The target, a DUF86 domain-containing protein: MKSRLGDKVRLLHIKEAIIEVLSYVDGVNFEAFEANSMIYNASIRQLEVIGEASNRLSEELRKQYPNIPWRQIVGLRNMLIHEYFGVDINIVWDVIRNELPPLLITINEMIDLLEEE

The starting binder, a 124-residue nanobody: DVQLVESGGGLVQPGGSLRLSCAASGFTFSEYNMSWFRQAPGKEREFIGAIWGGFGYTYYAVSEKGRFTISRDNSKNTLYLQMNSLRPEDTAVYYCAAVDIRFFSFGEEFILYWGQGTLVTVSS

Co-folded model of the target and the binder:
Amino acid sequence: MKSRLGDKVRLLHIKEAIIEVLSYVDGVNFEAFEANSMIYNASIRQLEVIGEASNRLSEELRKQYPNIPWRQIVGLRNMLIHEYFGVDINIVWDVIRNELPPLLITINEMIDLLEEE
Amino acid sequence: DVQLVESGGGLVQPGGSLRLSCAASGFTFSEYNMSWFRQAPGKEREFIGAIWGGFGYTYYAVSEKGRFTISRDNSKNTLYLQMNSLRPEDTAVYYCAAVDIRFFSFGEEFILYWGQGTLVTVSS
């Protein structure tokens, strides 16, 4: 019971963080993204939120979705370390543009399934 | 033990193509981000590109300008580098490398495993 309730809250946090990052880059090209430290620092923070919330999902839930690359997603919490060693803005941009939209679809499906339980 | 073994290097004429392979063993291949580097004589080793273990997209350094394609075959635990339109400045030792899937960096300090390298020579 508590693990399922905690899982739903964490999935909602992931969803909200994805939507927030996607809103930051709406109508923004890479050159504008690279030039605006407020946008890319806010985006990095949201990626770390996604990784941390994913890390706190129950092992039971993650095992139910073995096709989701949980270890890769949890790795998003390490974005601040990458900033310390010289963040590759191209990698951040590619993750936002290429990986977050399909992840959002999957997260919404998981939330819907948990609500049916 | 973990091993990364590159193959497919050799002598090729300018404008030619080569496919490099990197056979991996001793770890679960899909749990690593895989990458290619090269080192030309007298130069520092440079990043070419990478393929994520989980996300599946491919990331390239801008300098390759679309001539190189990275792919992987998880059923064979093999990483590939297809190189087209080769130039003399592509002459280098080519290395494959592995990074823990949890890291989004290909700085050398993040590399857990290196291959031995395979020499590519582009010369008329």
């Amino acid at each position: 019971m508590k693990s399922r309730l905690g899982d739903k809250v964490r999935l909602l946090h992931i969803k909200e963080a994805i939507i927030e990052v996607l809103s930051y880059v709406d109508g923004v090209n890479f050159e504008a993204f690279e030039a605006n430290s407020m946008i890319y620092n806010a985006s990095i923070r949201q990626l770390e939120v996604i990784g941390e919330a994913s890390n706190r999902l129950s092992e039971e839930l993650r095992k139910q979705y073995p096709n989701i690359p949980w270890r890769q997603i949890v790795g998003l919490r390490n974005m601040l370390i990458h900033e310390y060693f010289g963040v590759d803005i191209n990698i951040v941009w590619d993750v936002i543009r290429n990986e977050l939209p399909p992840l959002l679809i999957t997260i919404n499906e998981m939330i819907d399934l948990l609500e049916e339980e | 033990d973990v091993q990364l073994v590159e193959s497919g290097g050799g002598l090729v004429q300018p404008g030619g193509s080569l496919r490099l392979s990197c056979a991996a063993s001793g770890f679960t291949f899909s749990e690593y981000n895989m990458s290619w580097f090269r080192q030309a004589p007298g130069k520092e080793r440079e990043f070419i590109g990478a393929i994520w273990g989980g996300f599946g997209y491919t990331y390239y350094a801008v300098s390759e300008k679309g001539r190189f394609t990275i792919s992987r075959d998880n059923s064979k635990n093999t990483l590939y580098l297809q190189m087209n339109s080769l130039r003399p400045e592509d002459t280098a030792v080519y290395y494959c490398a592995a990074v823990d899937i949890r890291f989004f960096s290909f700085g050398e300090e993040f590399i857990l495993y290196w291959g031995q390298g395979t020499l590519v020579t582009v010369s008329s």

The site was mostly helical. One stretch of the target carried Arg71, Gln72 and Asn78, another carried Ile91, Asp94 and Glu99, and the loop between them held Tyr84 and Phe85. The nanobody's CDR1 loop reached the target's Arg71, CDR2 spanned both stretches, and CDR3 lay along the first and over the connecting loop. Residues are numbered sequentially along each chain, not by an antibody scheme. All structures and binding changes here were computed, and none was confirmed by measurement.

The first mutant changed the binder's Trp52 to Leu, in CDR2, and the modeled complex suggested tighter binding than the starting design's. Tryptophan had rested against the target's Gln72 and Ile91, whereas leucine kept only Gln72. Its neighbors shifted too: binder residues Phe55, Tyr57 and Tyr59 picked up the target's Val95, Ile91 and Asp88, respectively, while binder Tyr57 left target Glu99 and binder Phe104 left target Val95. A smaller hydrophobic side chain may have let CDR2 settle more comfortably. This mutant became the current lead.

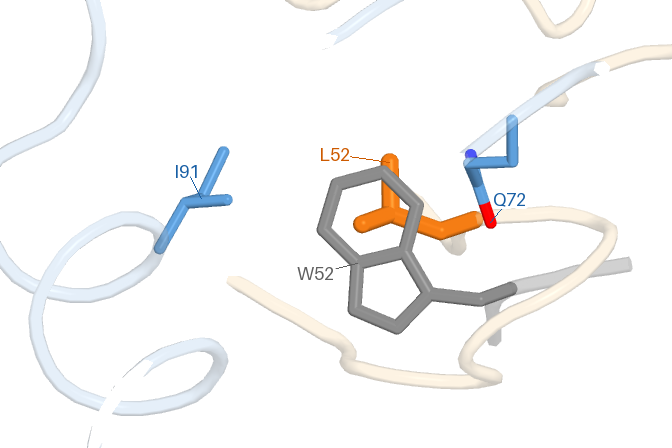
Trp52 to Leu, with the old side chain in gray, the new one in orange and the target's Gln72 and Ile91 in blue. Each close-up shows one of several predicted models, with close polar atoms joined by dashes; the text goes by what most predictions agree on, which may be fewer bonds.

Asn33 to Ser, Tyr59 to Phe and Ile101 to Pro, one in each CDR, were together expected to lower affinity sharply. In the lead, Asn33 and the backbone of Ile101 both hydrogen-bonded to the target's Gln72, and Tyr59 lay against the target's Asp88 and Ile91. The mutant could not be placed reliably. Proline restricts the backbone and lacks an amide hydrogen, which made it a suspect, but no mutation could be blamed individually.

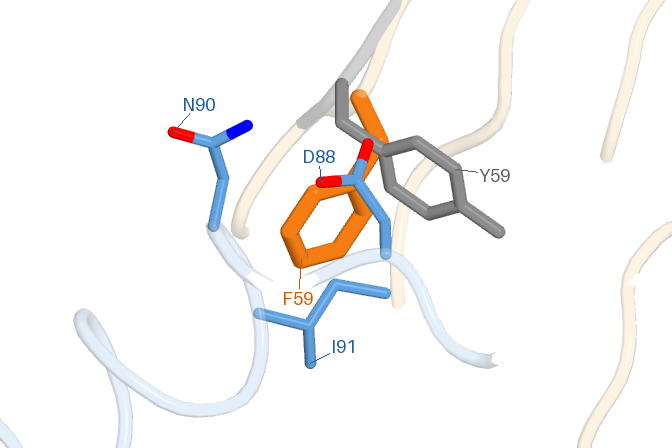
Tyr59 to Phe, laid onto the lead's pose, near the target's Asp88, Asn90 and Ile91.

In CDR1 and CDR2 came Glu31 to Trp and Gly53 to Gln, a pair predicted to weaken binding greatly. Glu31 had formed a salt bridge with the target's Arg71, and Gly53 had grazed the target's Gln72. No trustworthy complex emerged, though both the lost charge and the added bulk were plausible causes.

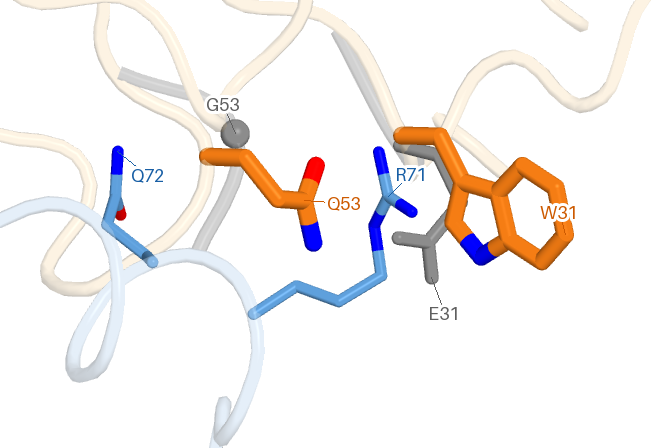
Glu31 to Trp and Gly53 to Gln, superimposed on the lead's pose, with the target's Arg71 and Gln72.

The short version for Glu31 to Asp, Tyr57 to His and Ser105 to Gln: likely better binding. The shorter acid at 31 kept the salt bridge to the target's Arg71. In CDR2, Tyr57 had leaned on the target's Asn90, Ile91 and Asp94, whereas histidine met Asp94 and hydrogen-bonded to Glu99. In CDR3, Gln105 traded serine's faint contact with the target's Phe85 for equally faint ones with Asn78, Met79, Leu80 and His82. The binder's Tyr59 also left the target's Asp88 and gained a hydrogen bond to Asp94. Better pairing with the target's acids may explain the gain, though no mutation was tested separately. All three were carried forward.

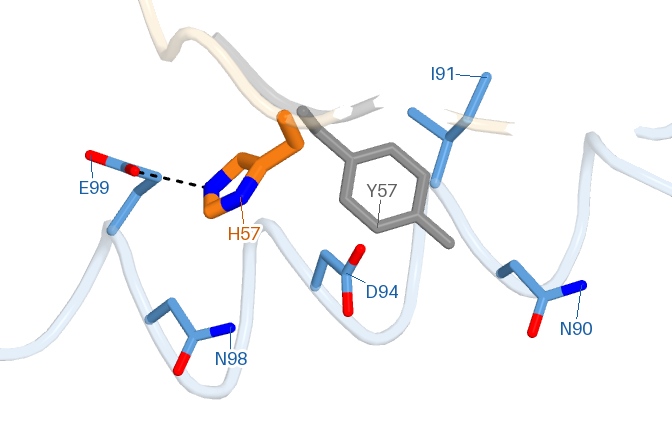
Tyr57 to His among the target's Asn90, Ile91, Asp94, Asn98 and Glu99.

The predicted consequence of Gly53 to Gln with Ile101 to Asn was much weaker binding. Both original residues had sat by the target's Gln72, and Ile101 also pressed against the target's Arg71. Asparagine put a polar amide where a hydrocarbon had been, and glutamine added a side chain where there had been none. Without a dependable structure, their effects could not be separated.

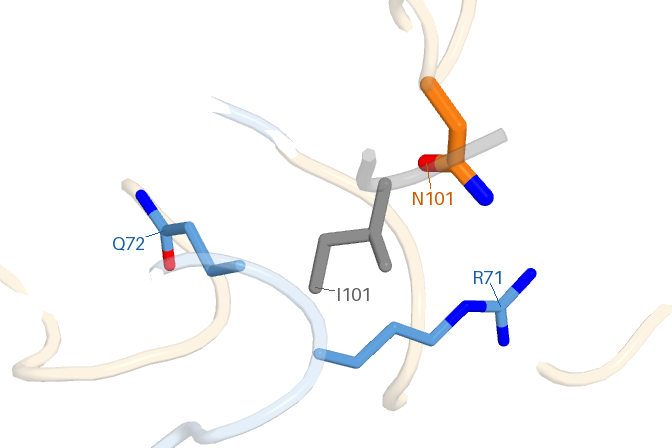
Ile101 to Asn beside the target's Arg71 and Gln72.

The mutant carrying His57 to Ser and Phe103 to Tyr engaged the target more strongly than the current lead did, according to the prediction. Serine gave up histidine's hydrogen bond to the target's Glu99 and made one to Asp94, a natural partner for a hydroxyl. In CDR3, Tyr103 rested on the target's Asn78 just as phenylalanine had, and the binder's Gln105 now lay against the target's Tyr84. Either mutation could have supplied the benefit, and both joined the lead.

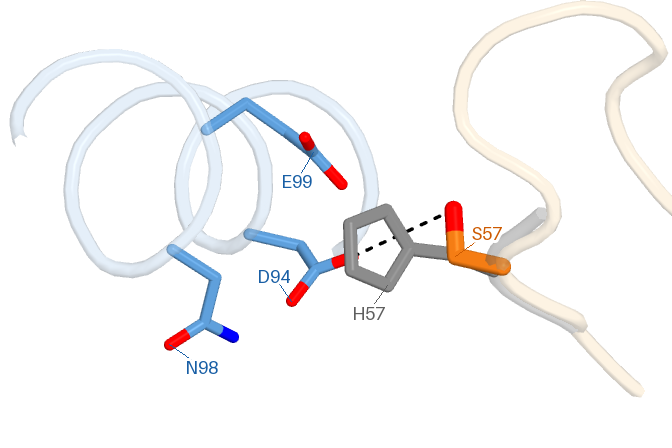
His57 to Ser near the target's Asp94, Asn98 and Glu99.

For Ile101 to Ala with Gly107 to Ala, both in CDR3, the modeled complex suggested looser binding. Ala101 preserved the backbone hydrogen bond to the target's Gln72 but lost isoleucine's packing against Arg71 and Gln72. Gly107 had brushed the target's Tyr84 and Phe85, whereas alanine there made no consistent contact. The target's Tyr84 also lost its contact with binder Gln105 and its hydrogen bond with binder Glu109, so CDR3 seemed to slacken in both regions.

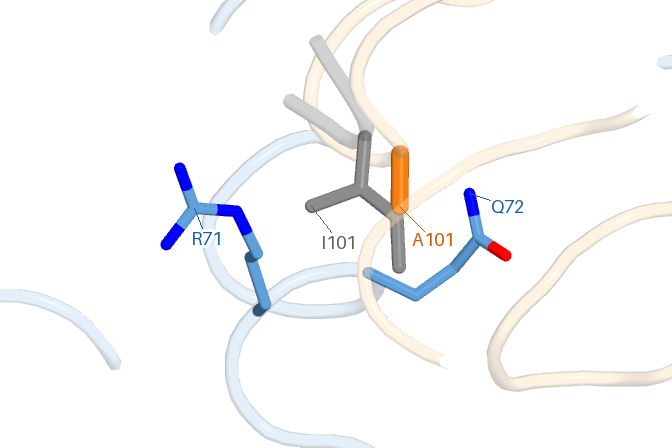
Ile101 to Ala with the target's Arg71 and Gln72.

Gly53 to Tyr, on its own, was expected to reduce affinity severely. Glycine had made only glancing contact with the target's Gln72, yet the mutant had no convincing placement. This part of CDR2 may lack room for a large side chain, or need a backbone shape that glycine adopts easily. Either would also fit the earlier mutants with glutamine here.

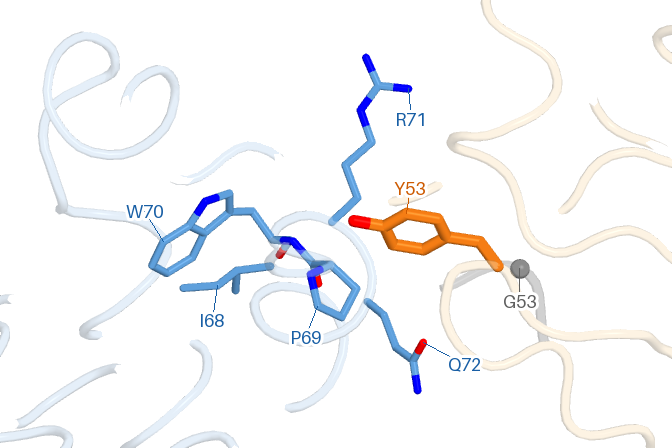
Gly53 to Tyr beside the target's Ile68, Pro69, Trp70, Arg71 and Gln72.

Back in CDR3, Ile101 to Ala alone was predicted to weaken binding. Alanine retained the backbone hydrogen bond and some packing with the target's Gln72 but no longer reached Arg71, which also lost its salt bridge to the binder's Asp31. Among other shifts, new contacts from binder Ser57 to target Glu99 and from binder Phe104 to target Val87 did not compensate. Isoleucine may support the arginine's long hydrocarbon stem, helping to position its charged tip.

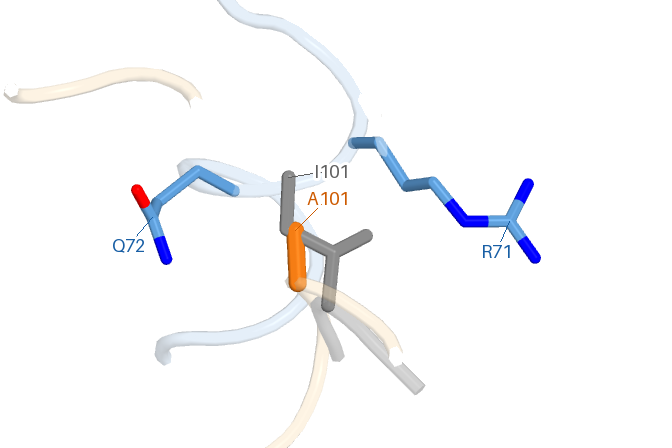
Ile101 to Ala next to the target's Arg71 and Gln72.

In brief, Asp31 to Phe with Gly107 to Lys gave far worse computed binding. Phenylalanine removed the charge that paired with the target's Arg71, while lysine added a long, positive side chain near the target's Tyr84 and Phe85. The complex was too uncertain to show which mattered more.

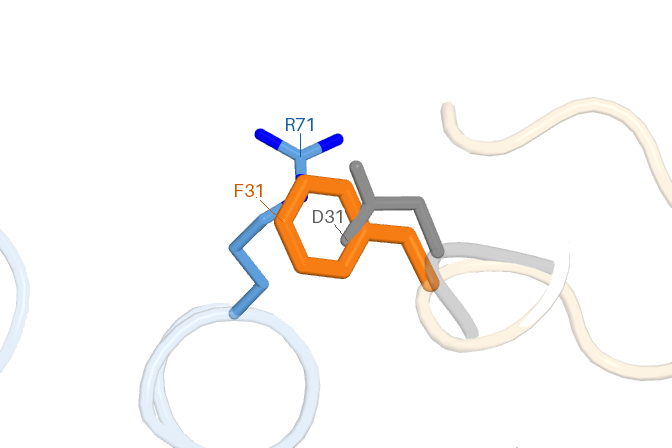
Asp31 to Phe, laid onto the lead's pose, beside the target's Arg71.

Changing only Asp31 to Trp resulted in greatly weakened predicted binding, with no reliable arrangement on the target. Glutamate and aspartate had each formed a salt bridge from here to the target's Arg71, which an aromatic ring cannot do. Losing that pairing, perhaps compounded by bulk, would fit all the tryptophan and phenylalanine mutants at this position.

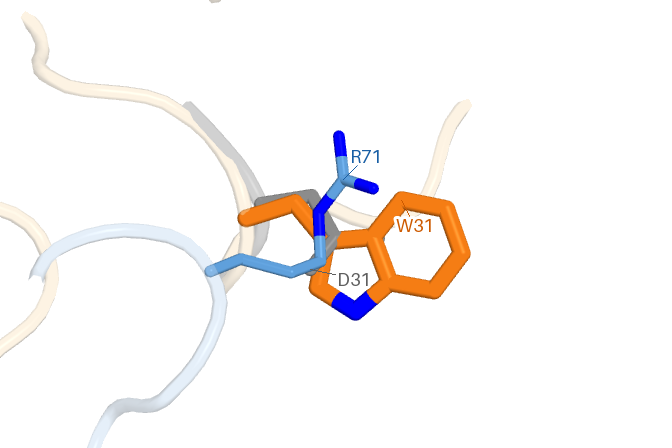
Asp31 to Trp, superimposed on the lead's pose, with the target's Arg71.

Modeling suggested that Gly54 to Lys, Phe104 to Asn and Gly107 to His together loosened binding drastically. In the lead, the backbone of Gly54 hydrogen-bonded to the target's Gln72, and Phe104 nestled among the target's Gln72, Gly75, Leu76, Met79 and Ile91. Small, polar asparagine seemed a poor match for that largely hydrophobic patch. Both glycines also gained bulky side chains, however, and there was no credible pose to settle the cause.

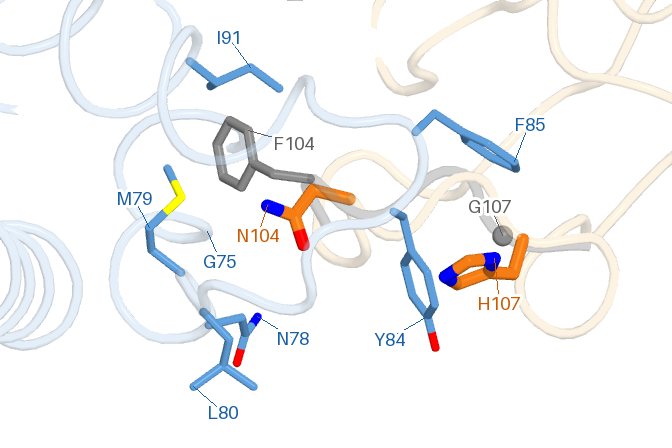
Phe104 to Asn and Gly107 to His, laid onto the lead's pose, with target residues including Gly75, Met79, Tyr84, Phe85 and Ile91.

Gly53 to Asn, Tyr103 to Leu and Phe106 to Met were expected to cost a great deal of affinity. Tyr103 had covered the target's Asn78, and Phe106 had lightly touched the target's Phe85 and Ile91. The mutant's position could not be resolved. Its result matched the other replacements of Gly53, although removing aromatic rings from CDR3 may have contributed.

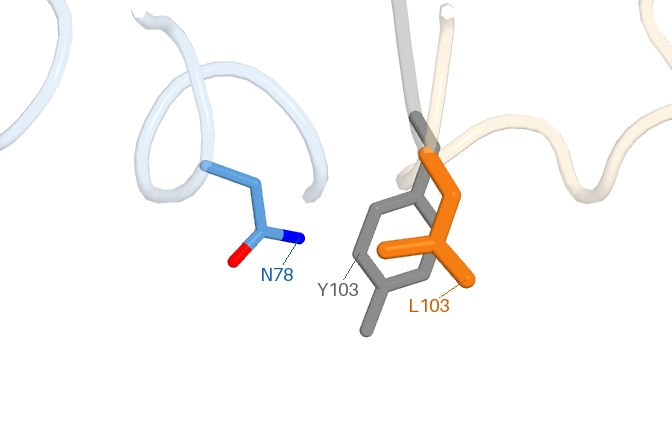
Tyr103 to Leu, overlaid on the lead's pose, beside the target's Asn78.

Within CDR2, Leu52 to Ser was predicted to weaken binding severely. Leucine had rested against the target's Gln72, and with serine no well-defined complex formed. Although leucine had outperformed tryptophan, shrinking further did not help, probably because serine offered too little nonpolar surface to fill the space.

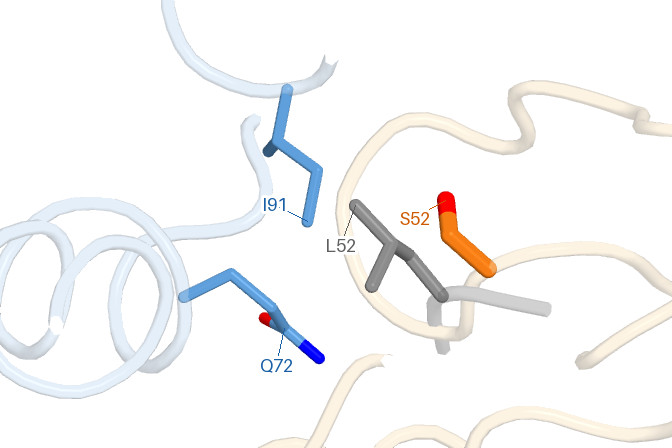
Leu52 to Ser near the target's Gln72 and Ile91.

The short version for Ile101 to Leu: much worse predicted binding. Isoleucine had fitted against the target's Arg71 and Gln72, but the leucine mutant could not be positioned with confidence. These side chains are the same size and differ in where they branch. Since even alanine had cost less, a mismatched shape here may be more disruptive than an empty space.

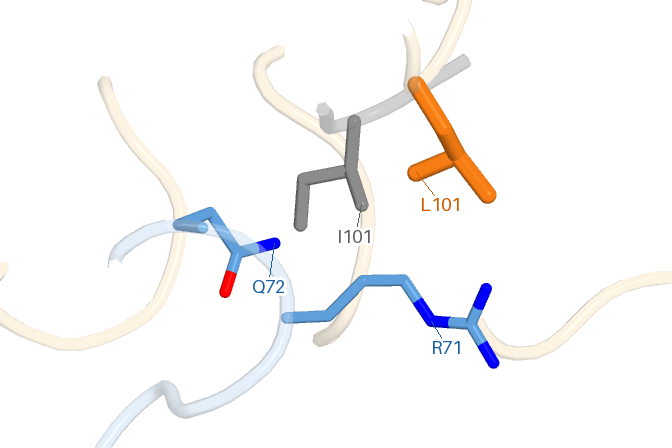
Ile101 to Leu with the target's Arg71 and Gln72.

The computed consequence of Leu52 to Gln was a large loss of binding. Glutamine still lay against the target's Gln72, so the direct contact did not explain it. Elsewhere, binder Tyr59 left the target's Val87 and Ile91 for a hydrogen bond to Asp88, binder Ser57 gained one to target Glu99, and the binder's framework residue Phe47 lost target Phe85. A polar residue at 52 may have shifted the interface away from useful hydrophobic packing.

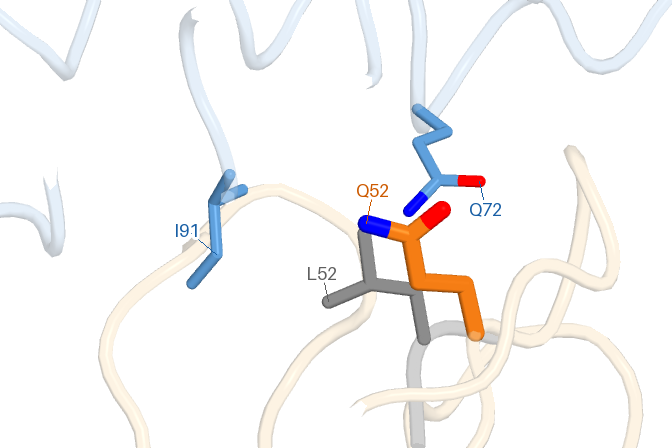
Leu52 to Gln beside the target's Gln72 and Ile91.

The mutant with Asn33 to Pro and Ile101 to Val was predicted to engage the target far less strongly than the current lead. Proline could not reproduce asparagine's side-chain hydrogen bonding beside the target's Gln72, and valine kept isoleucine's branching but offered one carbon less to the target's Arg71 and Gln72. With no reliable pose, either remained a possible cause.

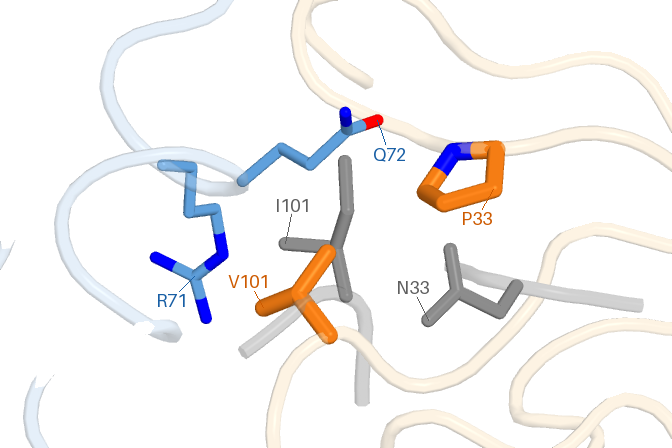
Ile101 to Val and Asn33 to Pro near the target's Arg71 and Gln72.

For Ile101 to Pro, Arg102 to Glu and Tyr103 to Glu, modeling pointed to much looser binding and gave no dependable structure. The binder's Arg102 had sat near the target's Arg71, so reversing its charge could in principle have eased repulsion. But it also lay against the target's Gly75 and made a backbone hydrogen bond to Asn78, while its neighbors packed against the target's Arg71, Gln72 and Asn78. Disturbing this whole stretch of CDR3 probably outweighed any electrostatic benefit.

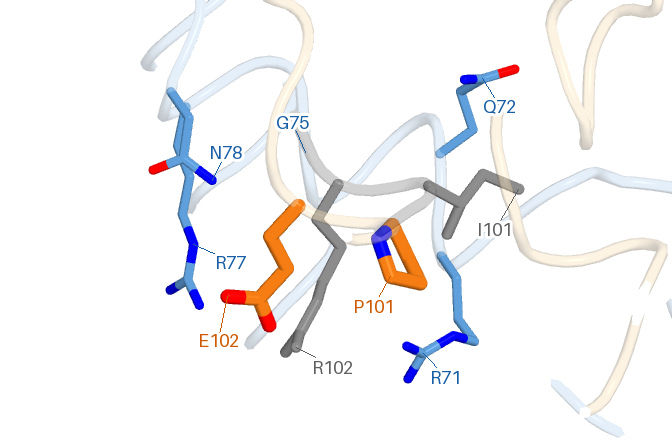
Arg102 to Glu and Ile101 to Pro, laid onto the lead's pose, with the target's Arg71, Gln72, Gly75, Arg77 and Asn78.

The best design of the series was the sixth mutant: DVQLVESGGGLVQPGGSLRLSCAASGFTFSDYNMSWFRQAPGKEREFIGAILGGFGSTYYAVSEKGRFTISRDNSKNTLYLQMNSLRPEDTAVYYCAAVDIRYFQFGEEFILYWGQGTLVTVSS

It differed from the start by Glu31 to Asp, Trp52 to Leu, Tyr57 to Ser, Phe103 to Tyr and Ser105 to Gln. Its predicted binding was far better, and its interface was modeled with confidence.

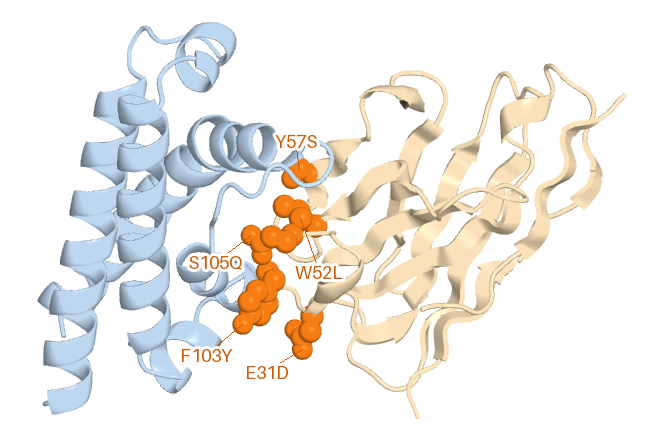
The whole final complex, with the target in pale blue, the binder in pale orange and the side chains that differ from the start as orange spheres.

The predictions favored a binder that fitted closely around the target's Arg71 and Gln72. Single mutations gave the clearest evidence, pointing to an acid at binder position 31, a medium-sized hydrophobic leucine at 52, glycine at 53 and the particular shape of isoleucine at 101. The binder's Asn33 and the backbone at 54, 55 and 101 added hydrogen bonds to the target's Gln72.

Other preferences rested on contacts and combined mutations, and were less certain. The best design offered the target's Asp94 hydrogen bonds from binder Ser57 and Tyr59. It covered hydrophobic parts of the helices with binder Phe55 and Phe104, laid an aromatic ring at 103 on the target's Asn78, and met the target's Tyr84 with binder Gln105, Glu109 and Phe110.

The predictions argued against aromatics at binder position 31, polar or oversized residues at 52, added bulk at 53, and replacing Ile101, even with something as similar as leucine.